# Substitutions in a minibinder against bacterial L-serine ammonia-lyase

A proline set within a helix is the most distinctive residue of this site on bacterial L-serine ammonia-lyase, an enzyme that converts serine to pyruvate and ammonia. The starting design was a helical minibinder of 78 residues. All structures and outcomes below were computed, and none was tested experimentally.

Target sequence: MYLSTFDIFKIGIGPSSSHTVGPMRAARMFVEKLDGDGVLGRVHRIQSELYGSLGATGKGHGSDIATLLGLCGHDPEIIDVDSVPALVHEIRSGGALTVGGKHRIAYREKTDLLFFAGKSLPLHVNGLRFFALDVEGDELATQIYYSVGGGFVIDDSGVRDAWTP

Starting binder sequence: QESIRLSPAQLFAFAVIAMEEAERNNNGDPEELLDEALEEFSETLSPEEAKQFKDAFEKNPEYRQKFLDFIEKYRELQ

Backbone model:
């Protein structure tokens, strides 16, 4: 399955969405995978890694905020903008993420949200990698996503996954 | 006017840039901060998208007031 030029034009969100909407969707897709695989309730920690262009400029364009909100299950198409400051404050001051809106874990920004400016993942400069770890520190899941512009997200599974509208 | 309504995703992406601008200049005039955020966000868009976004703010004063209130709320949390 391939993205067509017409699919790209449907979104029309522009370049900033590769740093906000895309990362948010990728994080949300990762959480949906955890839930669909039946492992969400076993998650003790999530590590998020932002690479390449996201790693270099993402914090200045809100990729950090978008990723955290996506991990909490928020959808950029329906999120209440007025709620965003309080949501971010709660995560950072409370030191916790409510993953998928239903599973609360501890969150430490220094170790759980990392930016790698000088390193790109293989397929695109806007790469994200997530790890879900259990209480023993063992990996329950890992997935790479690419925020390829226009709000589109793809993964690295070798066959194109369902893509965002 | 349907042509001047912004999508939730557009509003979210702009809100994040407005938060970043407010954080960088935490003592600035909110009106000036919003104008700076508008210019910064517009530079990330195509000319057509930037015009659409700015026209929405010009034609709908409620958006401007919404984000002025948003900046003030963000500052109160800091």
């Amino acid at each position: 399955m391939y993205l067509s030029t017409f699919d790209i034009f449907k979104i029309g969100i522009g370049p900033s969405s590769s740093h906000t909407v895309g990362p948010m969707r990728a994080a949300r897709m990762f959480v949906e995978k955890l839930d669909g695989d039946g492992v969400l309730g076993r998650v003790h920690r999530i590590q998020s890694e932002l690479y390449g262009s996201l790693g270099a400029t993402g914090k200045g364009h809100g990729s950090d905020i978008a990723t955290l909100l996506g991990l909490c299950g928020h959808d950029p198409e329906i999120i209440d903008v007025d709620s965003v400051p309080a949501l971010v404050h709660e995560i950072r001051s409370g030191g916790a993420l409510t993953v998928g809106g239903k599973h609360r874990i501890a969150y430490r920004e220094k170790t759980d949200l990392l930016f790698f400016a000088g390193k790109s993942l293989p397929l695109h400069v806007n790469g994200l990698r997530f790890f879900a770890l259990d209480v023993e520190g063992d990996e329950l899941a890992t997935q790479i996503y690419y925020s390829v512009g226009g709000g589109f997200v793809i993964d690295d599974s070798g066959v194109r996954d369902a893509w965002t509208p | 006017q349907e042509s001047i309504r912004l999508s939730p995703a557009q509003l979210f992406a702009f809100a994040v840039i407005a938060m970043e601008e407010a954080e960088r200049n935490n003592n600035g005039d909110p009106e000036e901060l919003l104008d700076e955020a508008l210019e910064e966000f517009s530079e990330t868009l195509s000319p057509e998208e930037a015009k659409q976004f700015k026209d929405a703010f010009e034609k709908n004063p409620e958006y401007r007031q919404k984000f002025l209130d948003f900046i003030e709320k963000y500052r109160e949390l800091q």

The proline, target P85, was contacted by binder M19 from helix 1 and F70, Y74 and L77 from helix 4. Nearby, binder F12 lay against a nonpolar patch formed by target M24, A66, L69, I79 and V84. Each mutant was made from, and compared with, the best design so far.

## 1. Y74W

Y74W scored above the starting design and was carried forward. In helix 4, tyrosine had touched only target P85, whereas tryptophan also reached V88. The larger ring probably covered more of this nonpolar helix face. Binder E23 also gained a salt bridge with target R92.

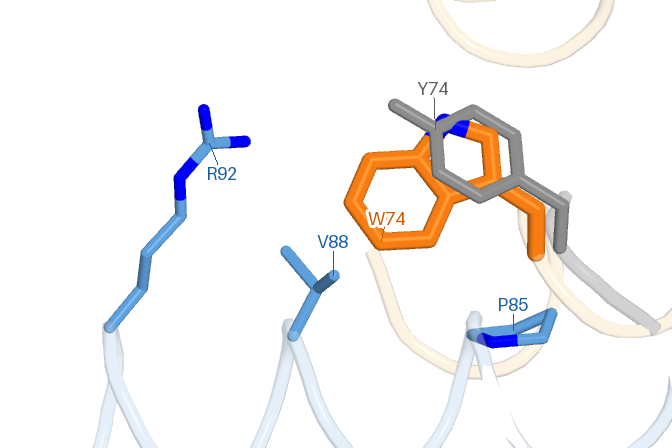
Y74W with target P85, V88 and R92, with the old side chain in gray, the new one in orange and target residues in blue. Each close-up shows one of several predicted models, with close polar atoms joined by dashes; a bond that most other predictions lack is treated as absent in the text.

## 2. F12I+V16I

F12I+V16I was predicted to be neutral and was not kept. Isoleucine at binder position 12 retained target I79 and V84 but traded M24, A66 and L69 for P76 and V81. Binder I16 added target A66 to the valine's contacts with T20, G62 and I65. These gains and losses may have balanced.

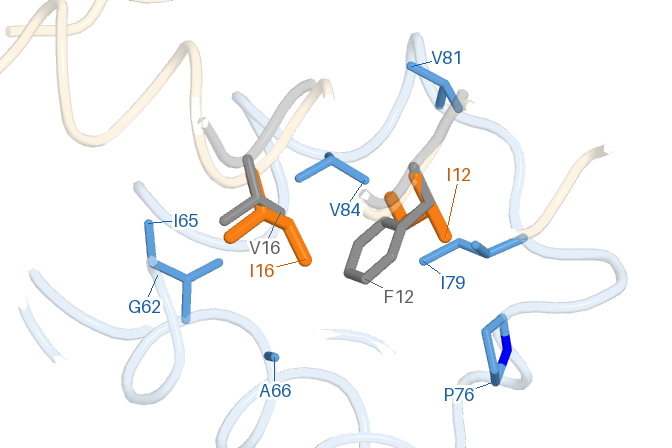
F12I+V16I with target G62, I65, A66, P76, I79, V81 and V84.

## 3. G28L

G28L was expected to help and joined the best design so far. Neither residue at this binder loop position made lasting contact with the target, so the interface offered no explanation.

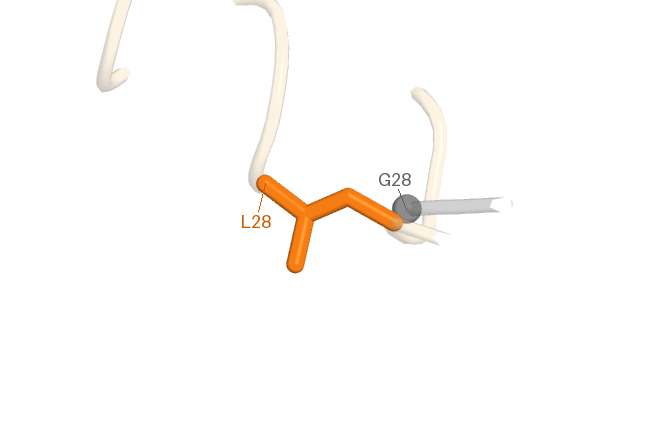
G28L, with no target residue near enough to draw.

## 4. F67I

F67I scored far below the best design so far and was discarded. The helix 4 phenylalanine had rested against target V81, a contact the shorter isoleucine did not maintain. Binder M19 also lost target V88, although binder F70 gained V84. The ring's reach probably helped seat helix 4.

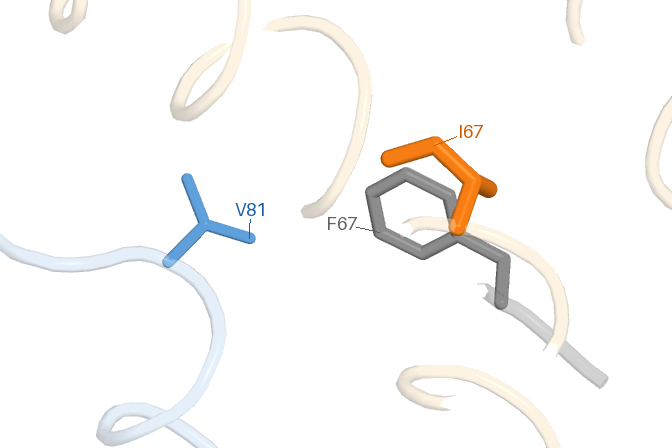
F67I with target V81.

## 5. A9R

A9R was predicted to be deleterious and was dropped. Arginine preserved the backbone hydrogen bond from helix 1 to target P76. It added packing against target V21 and E77, a salt bridge with E77 and a hydrogen bond to the G150 backbone. However, it also approached target R25, and repulsion between the positive charges may have outweighed those gains.

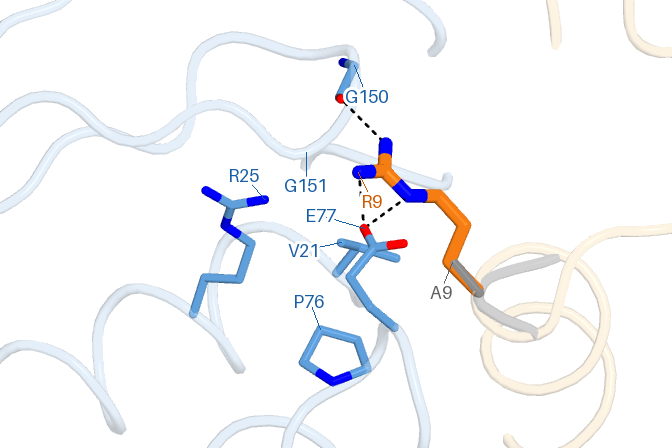
A9R with target V21, R25, P76, E77 and G150.

## 6. A13S

A13S scored level with the best design so far and was not adopted. The helix 1 alanine had only grazed target S17 and T20, while serine formed a hydrogen bond with T20. That bond may merely have replaced bonds both hydroxyls could make with water.

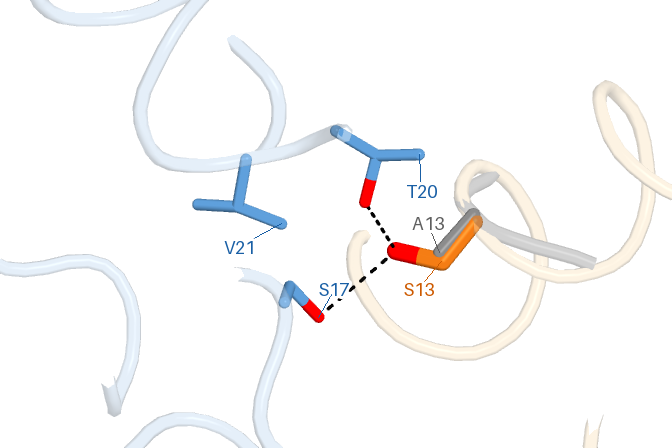
A13S with target S17, T20 and V21.

## 7. P8K+F12D

P8K+F12D was expected to hurt severely and was rejected. Binder P8 had lain against target E77 and binder F12 against the nonpolar patch, but the mutant could not be placed reliably on the target. Burying a charged aspartate in that patch would be costly, although the effects of the two substitutions could not be separated.

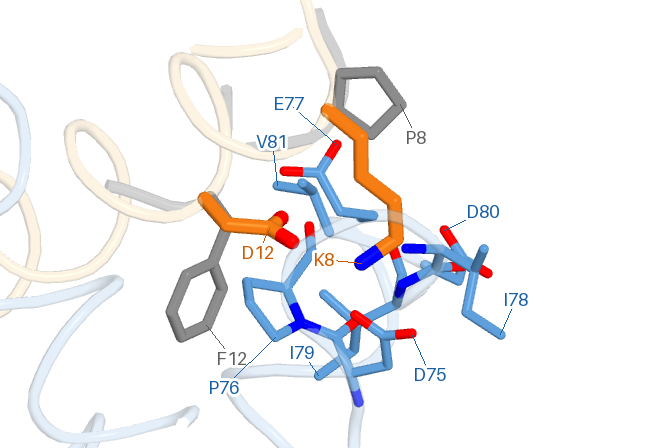
P8K+F12D laid onto the earlier design's pose, with target P76, E77, I79 and V81.

## 8. F12L

F12L scored far below the best design so far and was not retained. Leucine kept target M24 and I79, gained P76 and V81, and lost A66, L69 and V84. The binder shifted: its A13 met target T20, but K66 lost its salt bridge with target D82 and F67 left target V81. Since the isoleucine mutant had also given up A66 and L69, the penalty more likely reflected this disturbance of helix 4.

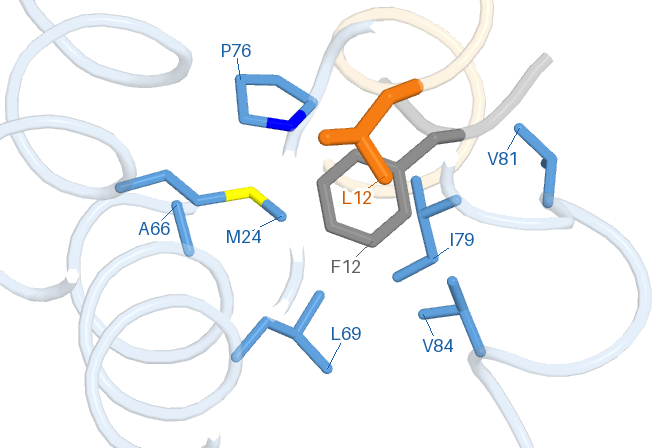
F12L with target M24, A66, L69, P76, I79, V81 and V84.

## 9. I17F

I17F was predicted to be beneficial and was carried forward. Both side chains at this helix 1 position lay against target H61. An aromatic ring may suit the flat histidine better, but no new contact accounted for the gain.

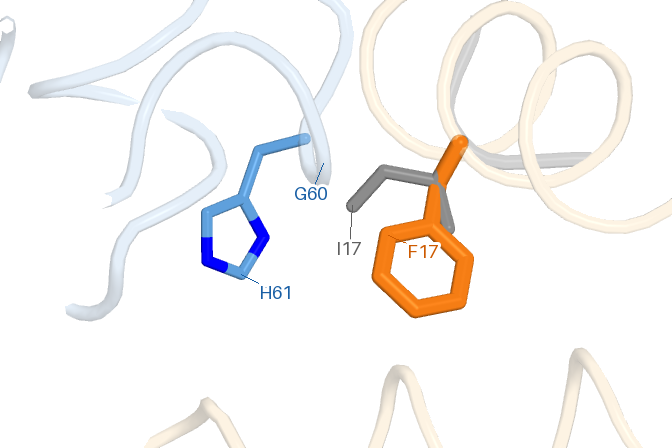
I17F with target G60 and H61.

## 10. E20V+A22V

E20V+A22V scored above the best design so far and replaced it. Binder E20 had touched target G60 and G62 while holding its negative charge near target D64. Valine kept the G60 contact without that charge. Position 22, also in helix 1, had no persistent target contact with either residue. Relief of repulsion was a plausible cause, but neither substitution was tested alone.

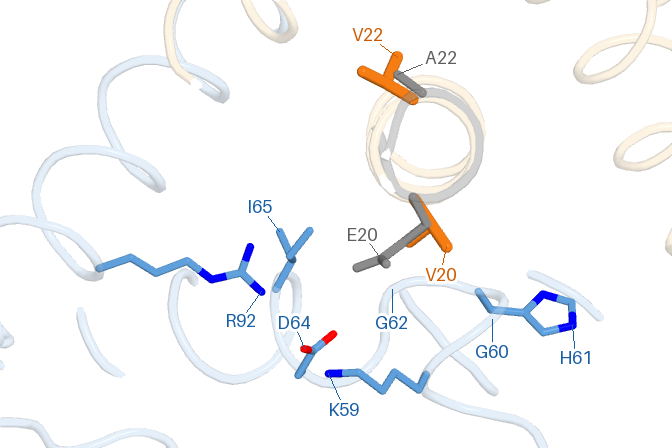
E20V+A22V with target G60, H61, G62 and D64.

## 11. F12I+E36K+Q52R+N60Y

This mutant, F12I+E36K+Q52R+N60Y, was predicted to be neutral and was set aside. Binder I12 contacted target P76, I79 and V81, giving up M24, A66, L69 and V84. The other substitutions, in helix 2, helix 3 and a loop, made no stable target contacts before or after. The result again suggested that position 12 could do without an aromatic ring.

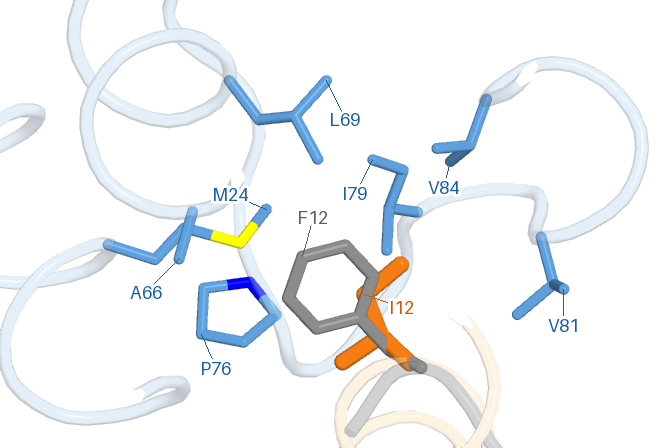
F12I with target M24, A66, L69, P76, I79, V81 and V84.

## 12. W74S

W74S was expected to hurt, and tryptophan was retained. It had spanned target P85, V88 and H89, whereas serine touched only P85. Binder A9 lost its backbone bond to target P76, and binder K73 lost P85. New contacts from binder M19 to target P85 and binder L77 to target A86 apparently did not compensate. As with Y74W, the result pointed to a preference for a broad ring.

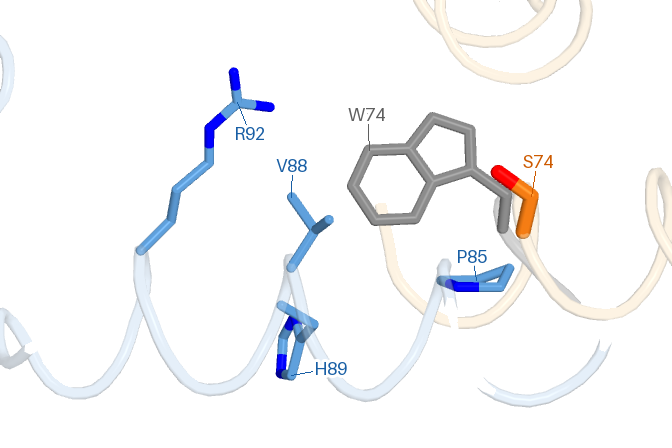
W74S with target P85, V88, H89 and R92.

## 13. A9T+F12L+A15G+V16I

A9T+F12L+A15G+V16I scored above the best design so far, and all four helix 1 substitutions were kept. In place of alanine's backbone bond to target P76, binder T9 packed against V21, P76 and E77. Binder L12 held target M24 and I79, added P76 and gave up A66, L69 and V84, while binder I16 picked up A66 alongside G62 and I65. Position 15 only brushed target V81 before and after, but binder L11 gained that residue as K66 lost it.

No single substitution could be credited. Because F12L alone had been strongly deleterious in an earlier design, its effect appeared to depend on its neighbours.

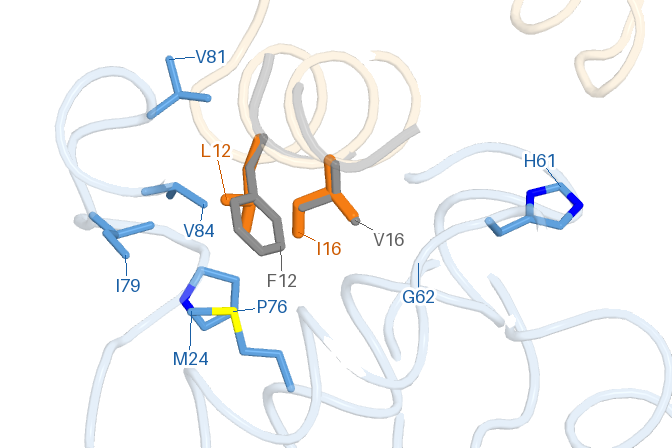
F12L and V16I with target M24, G62, P76, I79, V81 and V84.

## 14. A13S

In the new background, A13S was predicted to be neutral and was not kept. Serine replaced alanine's marginal contacts with target S16 and T20 by a hydrogen bond to T20, while binder T44 lost target H61. The extra bond again brought no evident benefit.

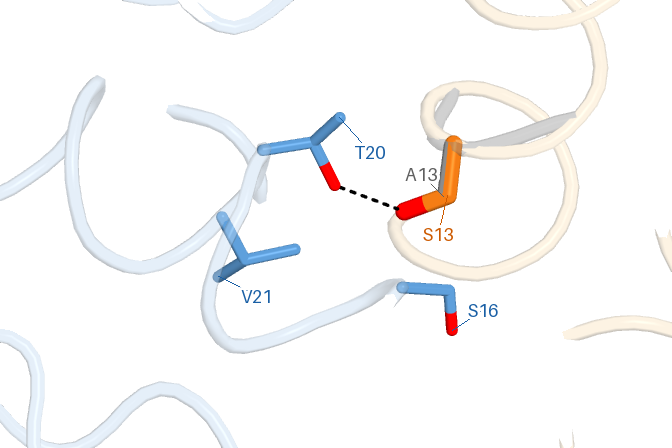
A13S with target S16, T20 and V21.

## 15. T9S+F17Y+N26P+P30A

T9S+F17Y+N26P+P30A scored about the same as the best design so far, which stood. Binder S9 kept target P76 and restored the backbone bond to it, but lost V21 and E77. Binder Y17 packed against target H61, which F17 had by then only skimmed, while binder T44 lost H61. Positions 26 and 30, in a loop and helix 2, stayed clear of the interface. The small exchanges may have cancelled out.

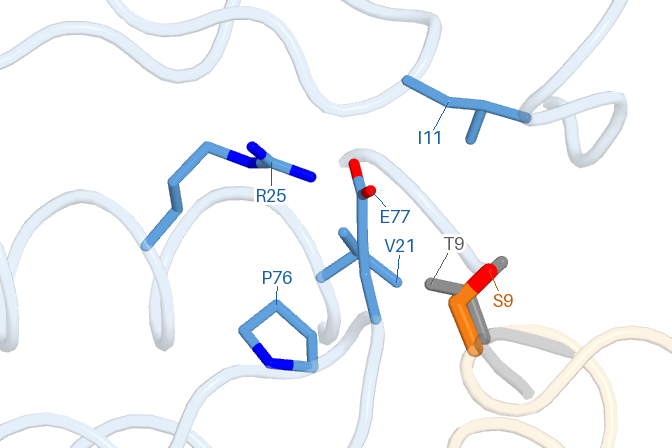
T9S with target V21, R25, P76 and E77.

## 16. R75K

R75K was expected neither to help nor to hurt and was not adopted. This helix 4 substitution preserved the positive charge, and neither side chain engaged the target consistently. Elsewhere, binder E49 gained target P15 and binder L11 lost target V81.

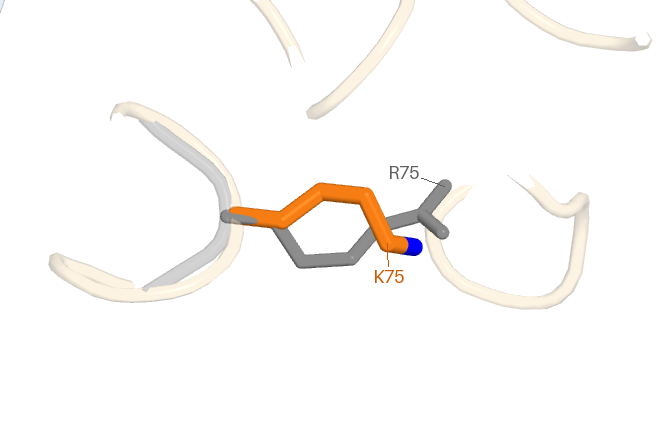
R75K, with no target residue close enough to show.

## 17. E39K

E39K was predicted to be neutral, and glutamate stayed. Neither residue at this helix 2 position held a target contact, which probably explained why reversing the charge mattered little.

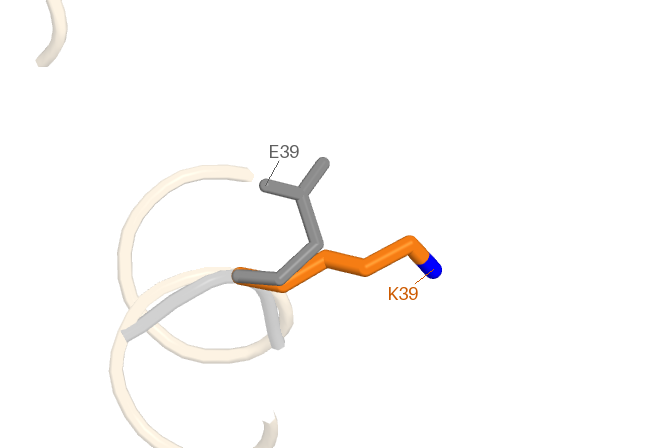
E39K, with no target residue within drawing range.

## 18. L12Y+E49R

L12Y+E49R scored far below the best design so far and was discarded. Tyrosine kept leucine's contacts with target M24, P76 and I79, added T20 and V21, and hydrogen-bonded to the T20 backbone. In helix 3, arginine lost glutamate's contact with target I13. Binder T9 traded its packing against target P76 and E77 for a hydrogen bond to the P76 backbone, and binder I16 lost target A66. Tyrosine may have crowded the repacked helix 1, but E49R could also have been responsible.

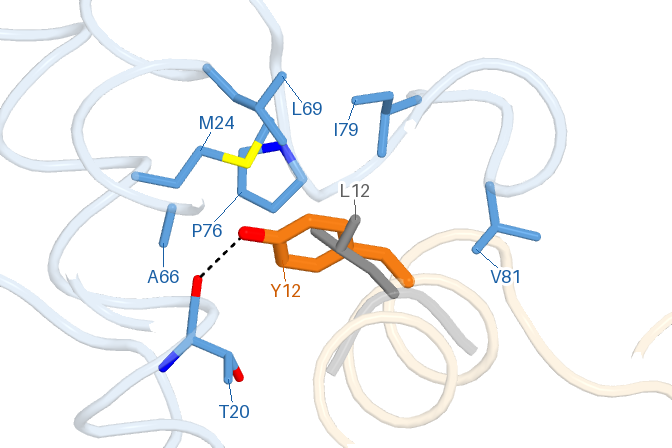
L12Y with target T20, M24, A66, L69, P76 and I79.

## Best design and requirements of the site

The best design overall was mutant 13, which carried A9T+F12L+A15G+V16I+I17F+E20V+A22V+G28L+Y74W. It scored far above the starting design, and its interface was predicted with confidence.

Final binder sequence: QESIRLSPTQLLAFGIFAMVEVERNNNLDPEELLDEALEEFSETLSPEEAKQFKDAFEKNPEYRQKFLDFIEKWRELQ

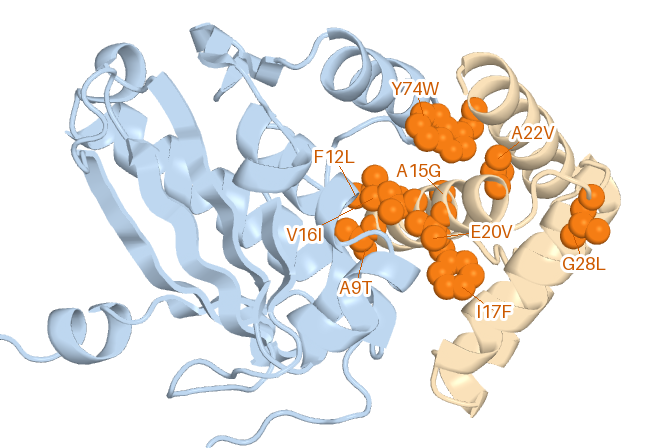
The final complex, with the target in pale blue, the binder in pale orange and side chains that differ from the start as orange spheres.

The predictions favored a largely nonpolar interface carried by binder helices 1 and 4. In helix 4, they favored tryptophan at position 74 across target P85, V88 and H89, and phenylalanine at 67 against V81. Binder F70, K73 and L77 completed the cover over target P85, and salt bridges joined binder K66 and E23 to target D82 and R92, although none of these positions was varied.

In helix 1, the favored designs had a small uncharged residue at position 9 by target P76, and a hydrophobic one at 12 by I79, where the best size depended on its neighbours. They also had a branched nonpolar residue at 16 against target G62 and I65, an aromatic ring at 17 near H61, and an uncharged residue at 20 near D64.

The predictions argued against shrinking binder positions 67 or 74 and against placing arginine near target R25. Aspartate and tyrosine at position 12 were also suspect, though each was tested only with another substitution. Added hydrogen bonds to target T20 brought no predicted advantage.